Designing a minibinder against Ureaplasma diversum Prp

The target is the ribosomal processing cysteine protease Prp from Ureaplasma diversum.

Target sequence: MIKIKAYKNALILNGHANFSAYGTDIVCAGVSAIVIGALNWFDQTTTKIQIKDGNCFISVLETDLKQQAYIEQIRTQLLAMVANYGSYLDLETINEFYRKEH

Starting binder sequence: LDEVFKEFEQKELKKLSEDDQKFAKLFLDQAKIIYELNPDDKELILKFIKNQGNAFIYAPKLAGEESKLKVSPELIDFIKKFVEKVAKALQ

Folding the sequences together gives this model.
């Protein structure tokens, strides 16, 4: 199962590399295509992108509304997948800005 | 651009195998979302759809280390033709 948390300015995906390829290759491939295809939309100088071993983290500045609209674009595209593949995807929308602990 | 989506959803999609139709439909649905959320920005629509199309062609390779899942030549042609038709429609 791929678990997704969508904040106003961040997207967190887990289970991408932990996802076995059996019988659900289209789901993993579709999620990868949506996220990877969107990476060059962002301003790399202000956007934090970490992709490692089935985890993906993207965050943009709280003051950058254009970049936040790209997060919303990705969320909308992933929601369309949940409608068709809900047993393999869990998406939680969190209407807050992502904050590293403190 | 509605006519390009209609042509591919109703005609070109049906030419693919049943398995390829599922992946192609997923791609078309994603491209439609890009269009519907950005209806006034032709450069953005084309850029985003091209990026997504390329990612769909190579996504099975990224889904696992040694993925045997390969996008068929017919599906690659479908995606490339769709992107080209979108580019022509947006000029």
């Amino acid at each position: 199962m791929i678990k997704i948390k969508a904040y106003k300015n961040a997207l967190i995906l887990n289970g991408h590399a932990n996802f076995s390829a059996y019988g659900t290759d289209i789901v993993c491939a579709g999620v990868s295509a949506i996220v990877i295809g969107a990476l060059n939309w962002f301003d790399q100088t202000t956007t934090k992108i970490q992709i490692k071993d089935g985890n993906c983290f993207i965050s943009v500045l709280e003051t950058d509304l254009k970049q936040q609209a790209y997060i919303e674009q990705i969320r909308t595209q992933l929601l369309a997948m949940v409608a068709n593949y809900g047993s393999y995807l869990d998406l939680e929308t969190i209407n807050e800005f992502y904050r590293k602990e403190h | 651009l509605d006519e390009v989506f209609k042509e591919f959803e109703q005609k070109e999609l049906k030419k693919l195998s049943e398995d390829d139709q599922k992946f192609a439909k997923l791609f078309l649905d994603q491209a439609k979302i890009i269009y519907e959320l950005n209806p006034d920005d032709k450069e953005l629509i084309l850029k985003f759809i091209k990026n997504q199309g390329n990612a769909f062609i190579y996504a099975p390779k990224l889904a696992g280390e040694e993925s045997k899942l390969k996008v068929s030549p017919e599906l690659i042609d479908f995606i490339k033709k769709f992107v080209e038709k979108v580019a022509k429609a947006l000029q």

All structures here are computer models, and every effect on binding is predicted from them rather than measured.

Step 1. Does L26F+F56Y make the binder stick better than its parent, the best design so far? Result: No, predicted binding is far worse. In the parent, binder Leu26 in helix 2 rests on target Met81, and binder Phe56 in helix 3 on target Ala33. The variant has no reliable pose. The added ring or hydroxyl may crowd these nonpolar contacts, but neither mutation can be blamed alone. The starting design remains the parent.

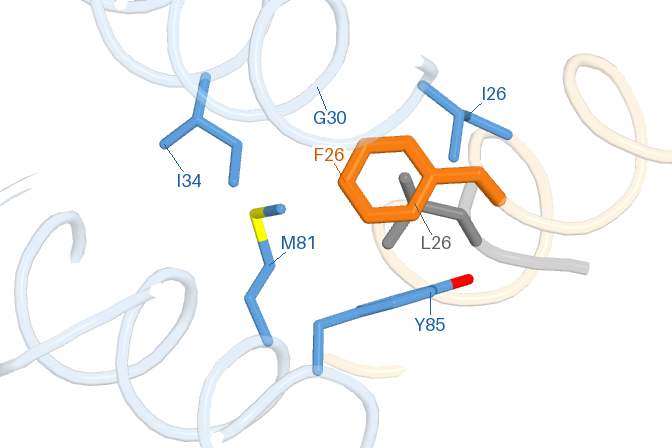
L26F near target Ile26, Ile34, Met81 and Tyr85, with the old side chain gray, the new one orange and target residues blue. The close-ups each come from a single predicted structure, whose polar contacts are dashed; some don't hold up in repeat predictions, and the text doesn't count them.

Step 2. Is A55I a favorable change? Result: No, it is predicted to be strongly unfavorable. Binder Ala55, in helix 3, lies against Ala33 of a target helix, and with isoleucine the model finds no convincing placement for the binder. Two facing alanines let helices approach closely, so a branched side chain probably does not fit. The mutation is dropped.

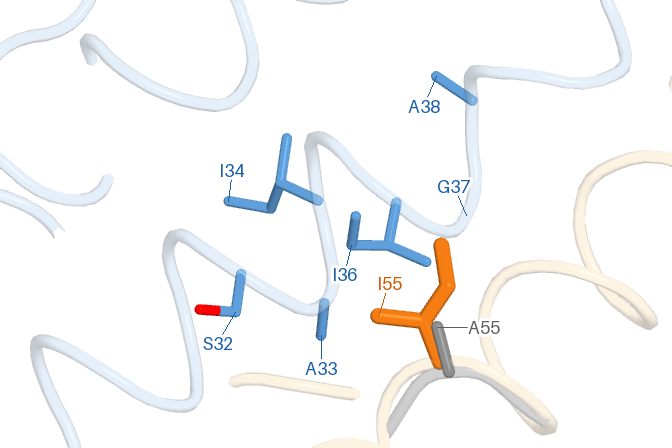
A55I, laid onto the parent's pose, near target Ser32, Ala33, Ile36 and Gly37.

Step 3. What is the net effect of L26I? Result: A gain in predicted binding. Binder Ile26 keeps the leucine's contact with target Met81 and also reaches target Ile26 and Tyr85. Elsewhere, binder Gln52 picks up target Gly37, and binder Leu69 meets target Ile26. Isoleucine is the same size as leucine but branches nearer the backbone, a shape that seems to suit this hydrophobic patch better. This variant becomes the parent.

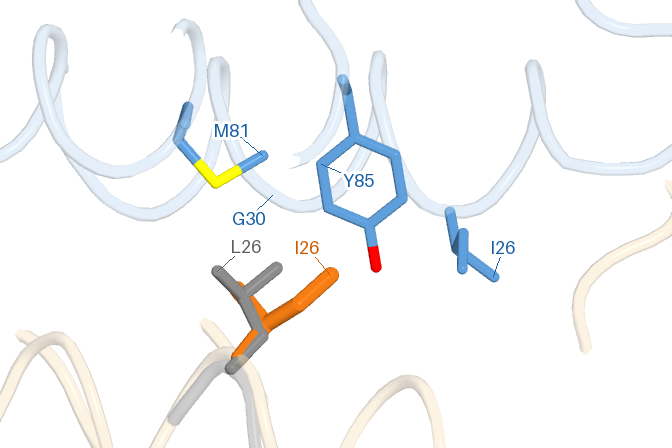
L26I among target Ile26, Gly30, Met81 and Tyr85.

Step 4. Would I33L+F48Y hurt binding? Result: Yes, it is predicted to hurt. Binder position 33, in helix 2, touches target Gln77 with either side chain. In helix 3, binder Phe48 lies against target Trp41 and Tyr70, whereas the tyrosine keeps only Trp41. Binder Gln52 also loses its packing on target Gly37 and Trp41 and its hydrogen bond to Gln77. The new hydroxyl may unsettle this region, though the pair cannot establish that. Neither mutation is kept.

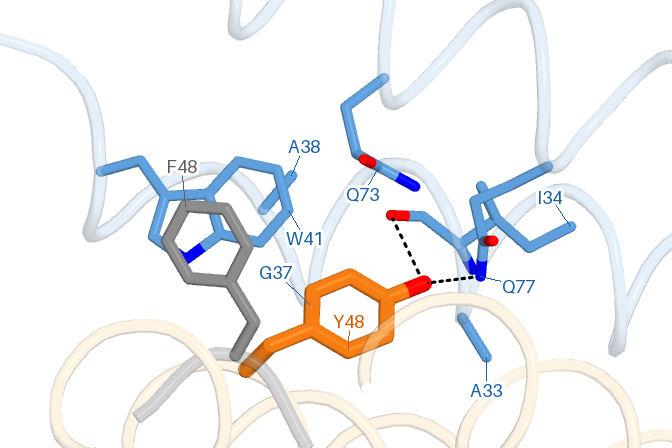
F48Y with target Gly37, Trp41, Gln73 and Gln77.

Step 5. How does the L44F+L69F variant bind compared with the parent? Result: It is predicted to bind far more weakly. Binder Leu44, in helix 3, has no consistent contact with the target, while binder Leu69, in a loop, lies on target Asp25 and Ile26. The variant yields no dependable pose, so contacts cannot explain the loss. Either ring might disturb the binder's own packing, or the one at 69 might crowd the target. The parent stays.

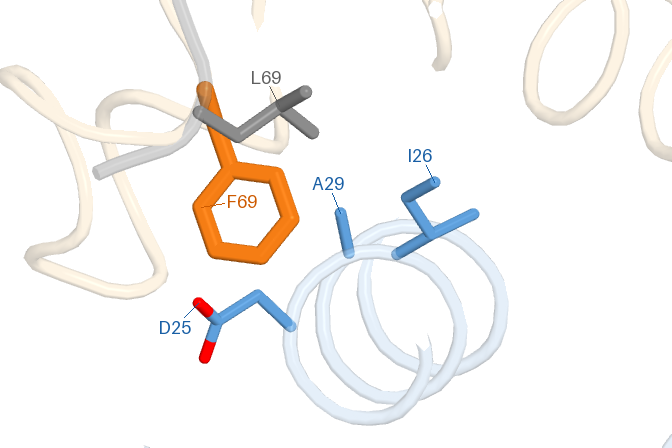
L69F beside target Asp25, Ile26 and Ala29.

Step 6. Does A55M make the binder stick better? Result: No, predicted binding is much worse. Once again, replacing binder Ala55 opposite target Ala33 leaves the complex without a reliable pose. Methionine is flexible and unbranched, yet it fares badly just as isoleucine does, which suggests that the trouble is volume rather than branching. It is discarded.

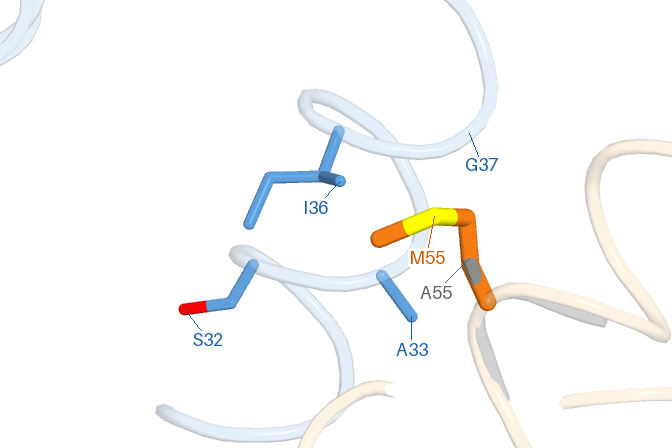
A55M, laid onto the parent's pose, near target Ser32, Ala33, Ile36 and Gly37.

Step 7. Is G64I a favorable change? Result: Yes, the prediction is favorable. Binder Gly64, in the loop after helix 3, has no side chain and no lasting contact with the target. Isoleucine reaches target Val35 on a helix and Ile51 and Cys56 on strands, while binder Gln52 gains packing on target Ile34. The likely benefit is the burial of a hydrophobic surface that glycine leaves unused. G64I is carried forward.

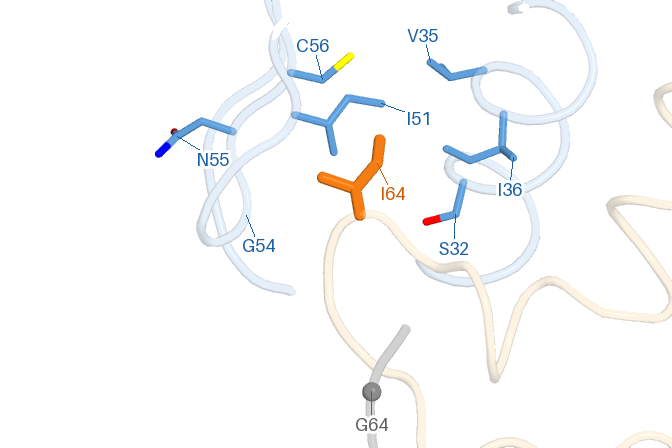
G64I, with the old binder laid onto the new pose, near target Val35, Ile51 and Cys56.

Step 8. What is the net effect of F48M? Result: Essentially none is predicted. Methionine at binder position 48 preserves the phenylalanine's contacts with target Trp41 and Tyr70 and adds Gln73. A flexible nonpolar chain can apparently stand in for the ring against these aromatic residues, but the extra contact brings no clear gain. The parent keeps Phe48.

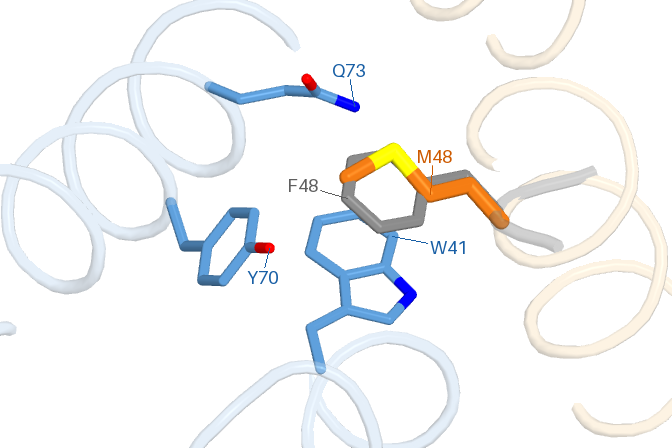
F48M next to target Trp41, Tyr70 and Gln73.

Step 9. Would F48Y on its own hurt binding? Result: Yes, weaker binding is expected. Binder Tyr48 stays on target Trp41 but trades Tyr70 for Gln73, and binder Gln52 loses its packing on target Ile34, Gly37 and Trp41. This echoes step 4, now with the mutation isolated. Since phenylalanine and methionine both work here, the polar hydroxyl probably fits poorly and shifts the neighboring part of helix 3. Phe48 stays.

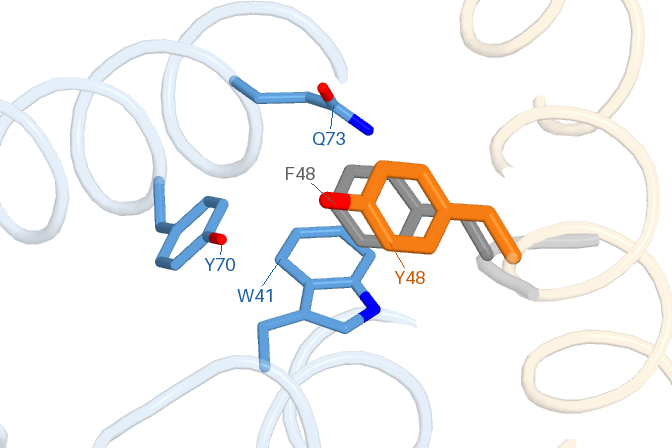
F48Y next to target Trp41, Tyr70 and Gln73.

Step 10. How does the I34T+N38D variant compare with the parent? Result: It is predicted to bind much more weakly. In helix 2, binder Ile34 packs against target Gln77, whereas threonine hydrogen-bonds to both Gln73 and Gln77. In the following loop, binder Asn38 bonds to target Gln73, but aspartate makes no stable contact. Despite some gains elsewhere, binder Ile26 leaves target Ile26, binder Leu37 leaves target Thr76, and binder Gln52 loses its bond to the backbone of target Ile34. New hydrogen bonds need not repay lost packing, although the blame cannot be divided. Both mutations are dropped.

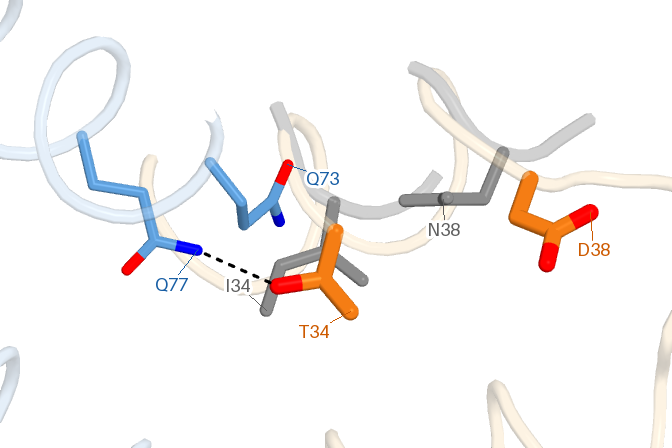
I34T+N38D facing target Gln73 and Gln77.

Step 11. Does Q30M improve the binder's grip? Result: No, predicted binding gets worse. Binder Gln30, in helix 2, packs on target Ile34 and Gln77 and hydrogen-bonds to both the backbone and side chain of Gln77. Methionine keeps the packing and bonds to Gln77 through its own backbone, but it has no amide to make glutamine's side-chain bonds. That probably outweighs new contacts elsewhere, such as binder Lys22 with target Ile26. Gln30 is retained.

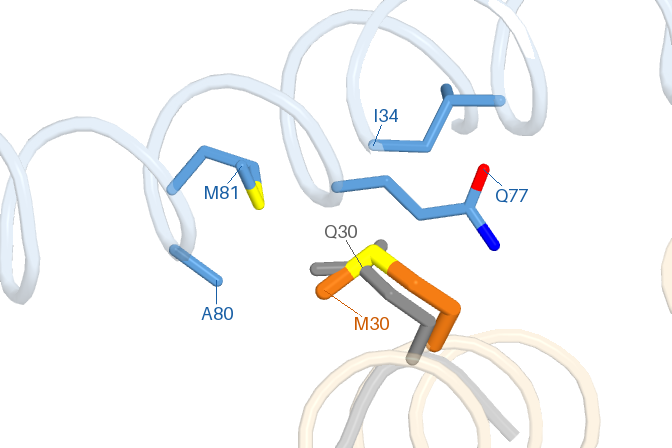
Q30M among target Ile34, Gln77, Ala80 and Met81.

Step 12. Is F23M a favorable change? Result: No, it is strongly unfavorable in the prediction. Methionine at binder position 23, in helix 2, touches target Ile26 and Ala29 just as phenylalanine does. Further away, binder Ile34 loses target Gln77, and binder Gln52 loses target Ile34. These changes hardly explain so large a drop, though a rigid, flat ring may seat the helix better than a flexible chain. The parent is unchanged.

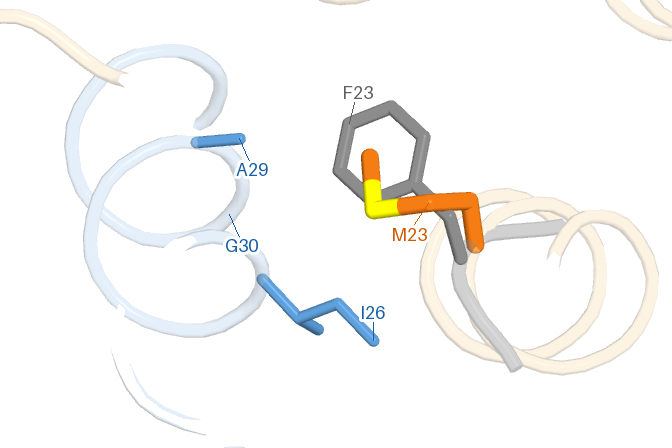
F23M against target Ile26, Ala29 and Gly30.

Step 13. What is the net effect of E65D? Result: No real change in predicted binding. Binder Glu65, in the loop after helix 3, only grazes target Gly15, His16, Ala17, Cys28 and Ser32, and the shorter aspartate makes no persistent contact. Neither acidic side chain appears to contribute much, so there is little to lose. The mutation is not adopted.

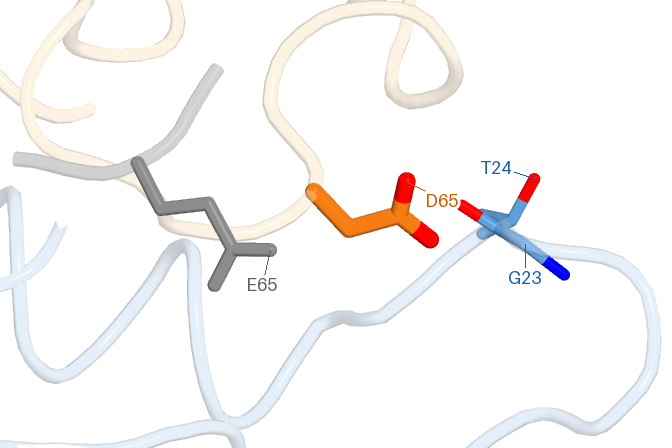
E65D, with the old binder laid onto the new pose, near target Gly23 and Thr24.

Step 14. Would A55G+E65F hurt binding? Result: No, it is predicted to help. Binder Gly55 only brushes target Ala33 and Gly37, where alanine packs on Ala33. Binder Phe65 replaces a loosely held glutamate and nestles among target Ile2, Leu13, Asn14, Gly15, Cys28, Val31 and Gly54, with its backbone bonding to Ser32. Binder Gln52 gains a bond to the backbone of target Gly37, and binder Ile34 and Asn51 reach target Trp41. The ring plausibly fills a largely nonpolar pocket while glycine lets the helices sit close, but their shares of the gain are unknown. Both are carried forward.

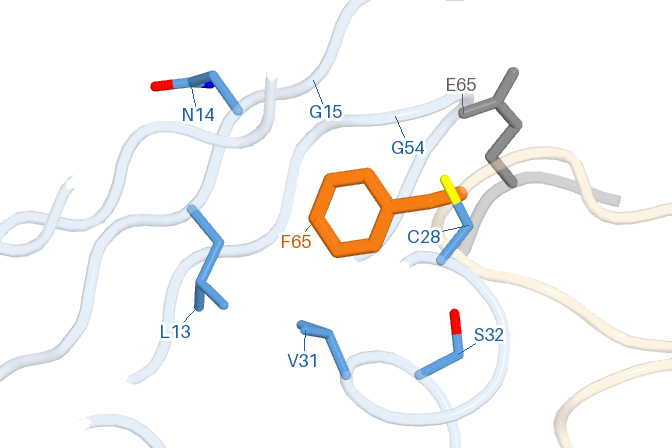
E65F among target Leu13, Asn14, Gly15, Cys28, Val31, Ser32 and Gly54.

Step 15. How does the I34L+K47F variant bind compared with the parent? Result: It is predicted to bind more tightly. Binder Leu34 keeps the isoleucine's contacts with target Trp41 and Gln77 and adds Gln73. In helix 3, binder Lys47 scarcely reaches target Asn40, whereas phenylalanine lies against target Trp41. Binder Asn51 exchanges its packing on that tryptophan for a hydrogen bond to target Asn40, and binder Phe48 gains target Gln73. Enclosing the tryptophan in nonpolar side chains is a reasonable explanation, though neither mutation is tested alone. This variant becomes the parent.

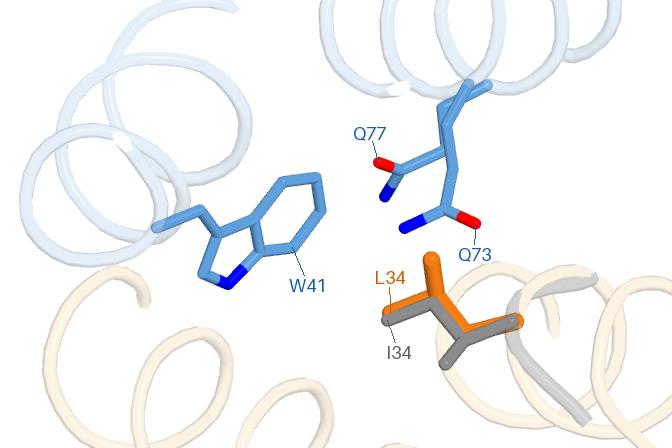
I34L with target Trp41, Gln73 and Gln77.

Step 16. Does F23L+N38Y make the binder stick better? Result: No, predicted binding falls sharply. Binder Leu23 still touches target Ile26 but loses the phenylalanine's contact with Ala29. Binder Tyr38 bonds to target Gln73, as the asparagine does. Binder Leu37 also leaves target Thr76, and binder Gln52 lets go of target Gly37. Together with step 12, this fits a need for the ring at position 23, although the bulky tyrosine could contribute too. Neither mutation is kept.

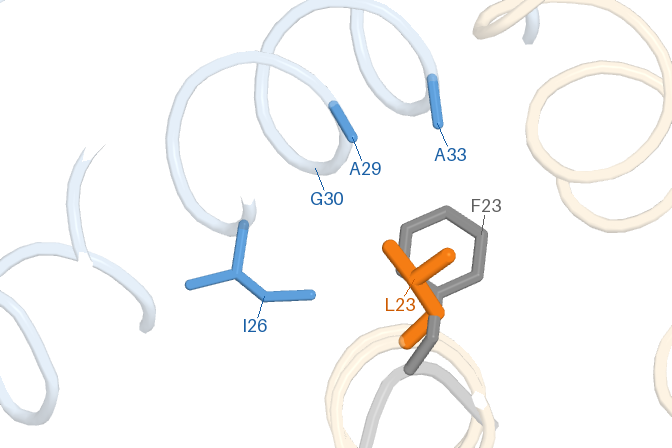
F23L near target Ile26, Ala29, Gly30 and Ala33.

Step 17. Is Q52R a favorable change? Result: No, it is predicted to be very unfavorable. From helix 3, binder Gln52 hydrogen-bonds to target Gln77 and to the backbone of Ile34 and Gly37, and it packs on Gly37 and Trp41. Arginine keeps the bond to Gln77 and touches target Ile34, but loses the rest. Binder Leu34 and Phe48 also slip off target Gln73. A long, charged side chain probably cannot fit where the compact, neutral amide does. Gln52 stays.

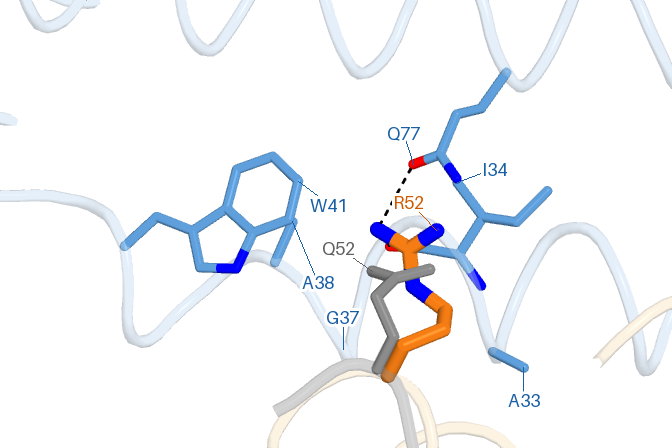
Q52R among target Ile34, Gly37, Trp41 and Gln77.

Step 18. What is the net effect of F48W+K68S? Result: A large loss in predicted binding. Binder Trp48 touches the same target residues as phenylalanine, namely Trp41, Tyr70 and Gln73, but binder Leu34 loses Gln73. In the loop, binder Lys68 packs on target Asp25 and bonds to it through its backbone, while serine only skims Asp25 and Tyr22. The larger ring may crowd its neighbors, or the loop may lose an anchor and a helpful positive charge. The two effects cannot be separated, and both mutations are dropped.

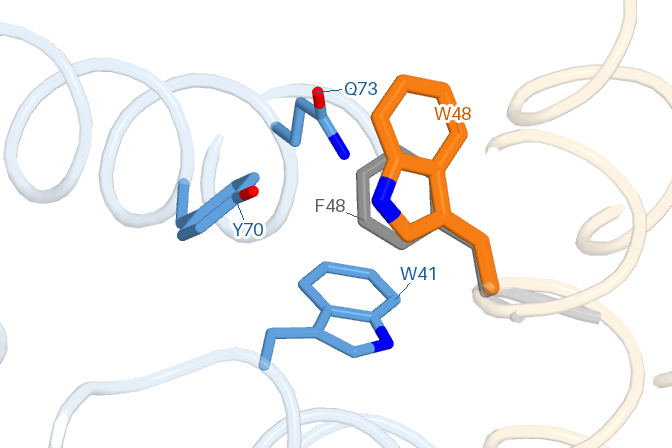
F48W next to target Trp41, Tyr70 and Gln73.

Step 19. Would I64M hurt binding? Result: No, it is predicted to make little difference. Like isoleucine, binder Met64 packs on target Ser32, Val35, Ile36 and Ile51 and keeps a backbone-to-backbone bond with Gly54. It adds target Cys56 but loses the backbone bond to Ser32. This site seems to care more about hydrophobic bulk than exact shape. The parent keeps Ile64.

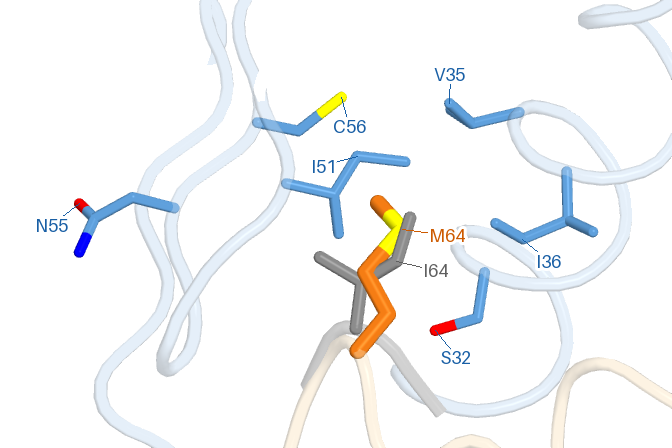
I64M among target Ser32, Val35, Ile36, Ile51 and Cys56.

The best design overall is the one from step 15, carrying L26I+I34L+K47F+A55G+G64I+E65F. It is predicted to bind far better than the starting design, and its interface is modelled with confidence.

Final binder sequence: LDEVFKEFEQKELKKLSEDDQKFAKIFLDQAKILYELNPDDKELILFFIKNQGNGFIYAPKLAIFESKLKVSPELIDFIKKFVEKVAKALQ

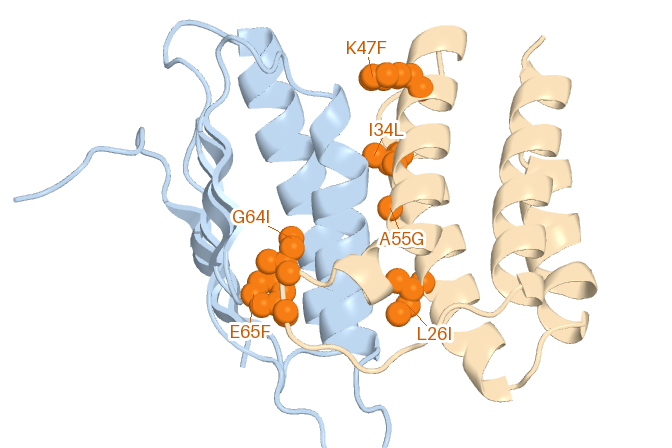
The whole final complex, with the target pale blue, the binder pale orange and the side chains that differ from the start as orange spheres.

For this target, the predictions favor hydrophobic side chains in three areas. In the binder's loop, isoleucine or methionine at 64 covers target Val35 and Ile51, and phenylalanine at 65 occupies the pocket by target Leu13, Cys28 and Val31. In helix 2, binder Phe23 lies on target Ile26 and Ala29, and binder Ile26 reaches target Met81 and Tyr85. Around target Trp41, the favored binder residues are Leu34, Phe47 and either phenylalanine or methionine at 48. The support for positions 34, 47 and 65 comes from paired mutations, so it is less direct.

The predictions also favor glutamine at binder positions 30 and 52, bonding to target Gln77 and nearby backbone, and a very small residue at 55, opposite target Ala33. They argue against bulk at 55, tyrosine at 48, methionine at 23 or 30, and arginine at 52. Binder Asn38 and Lys68, which hold target Gln73 and Asp25, are reasonable to keep, although each is only ever replaced alongside another mutation.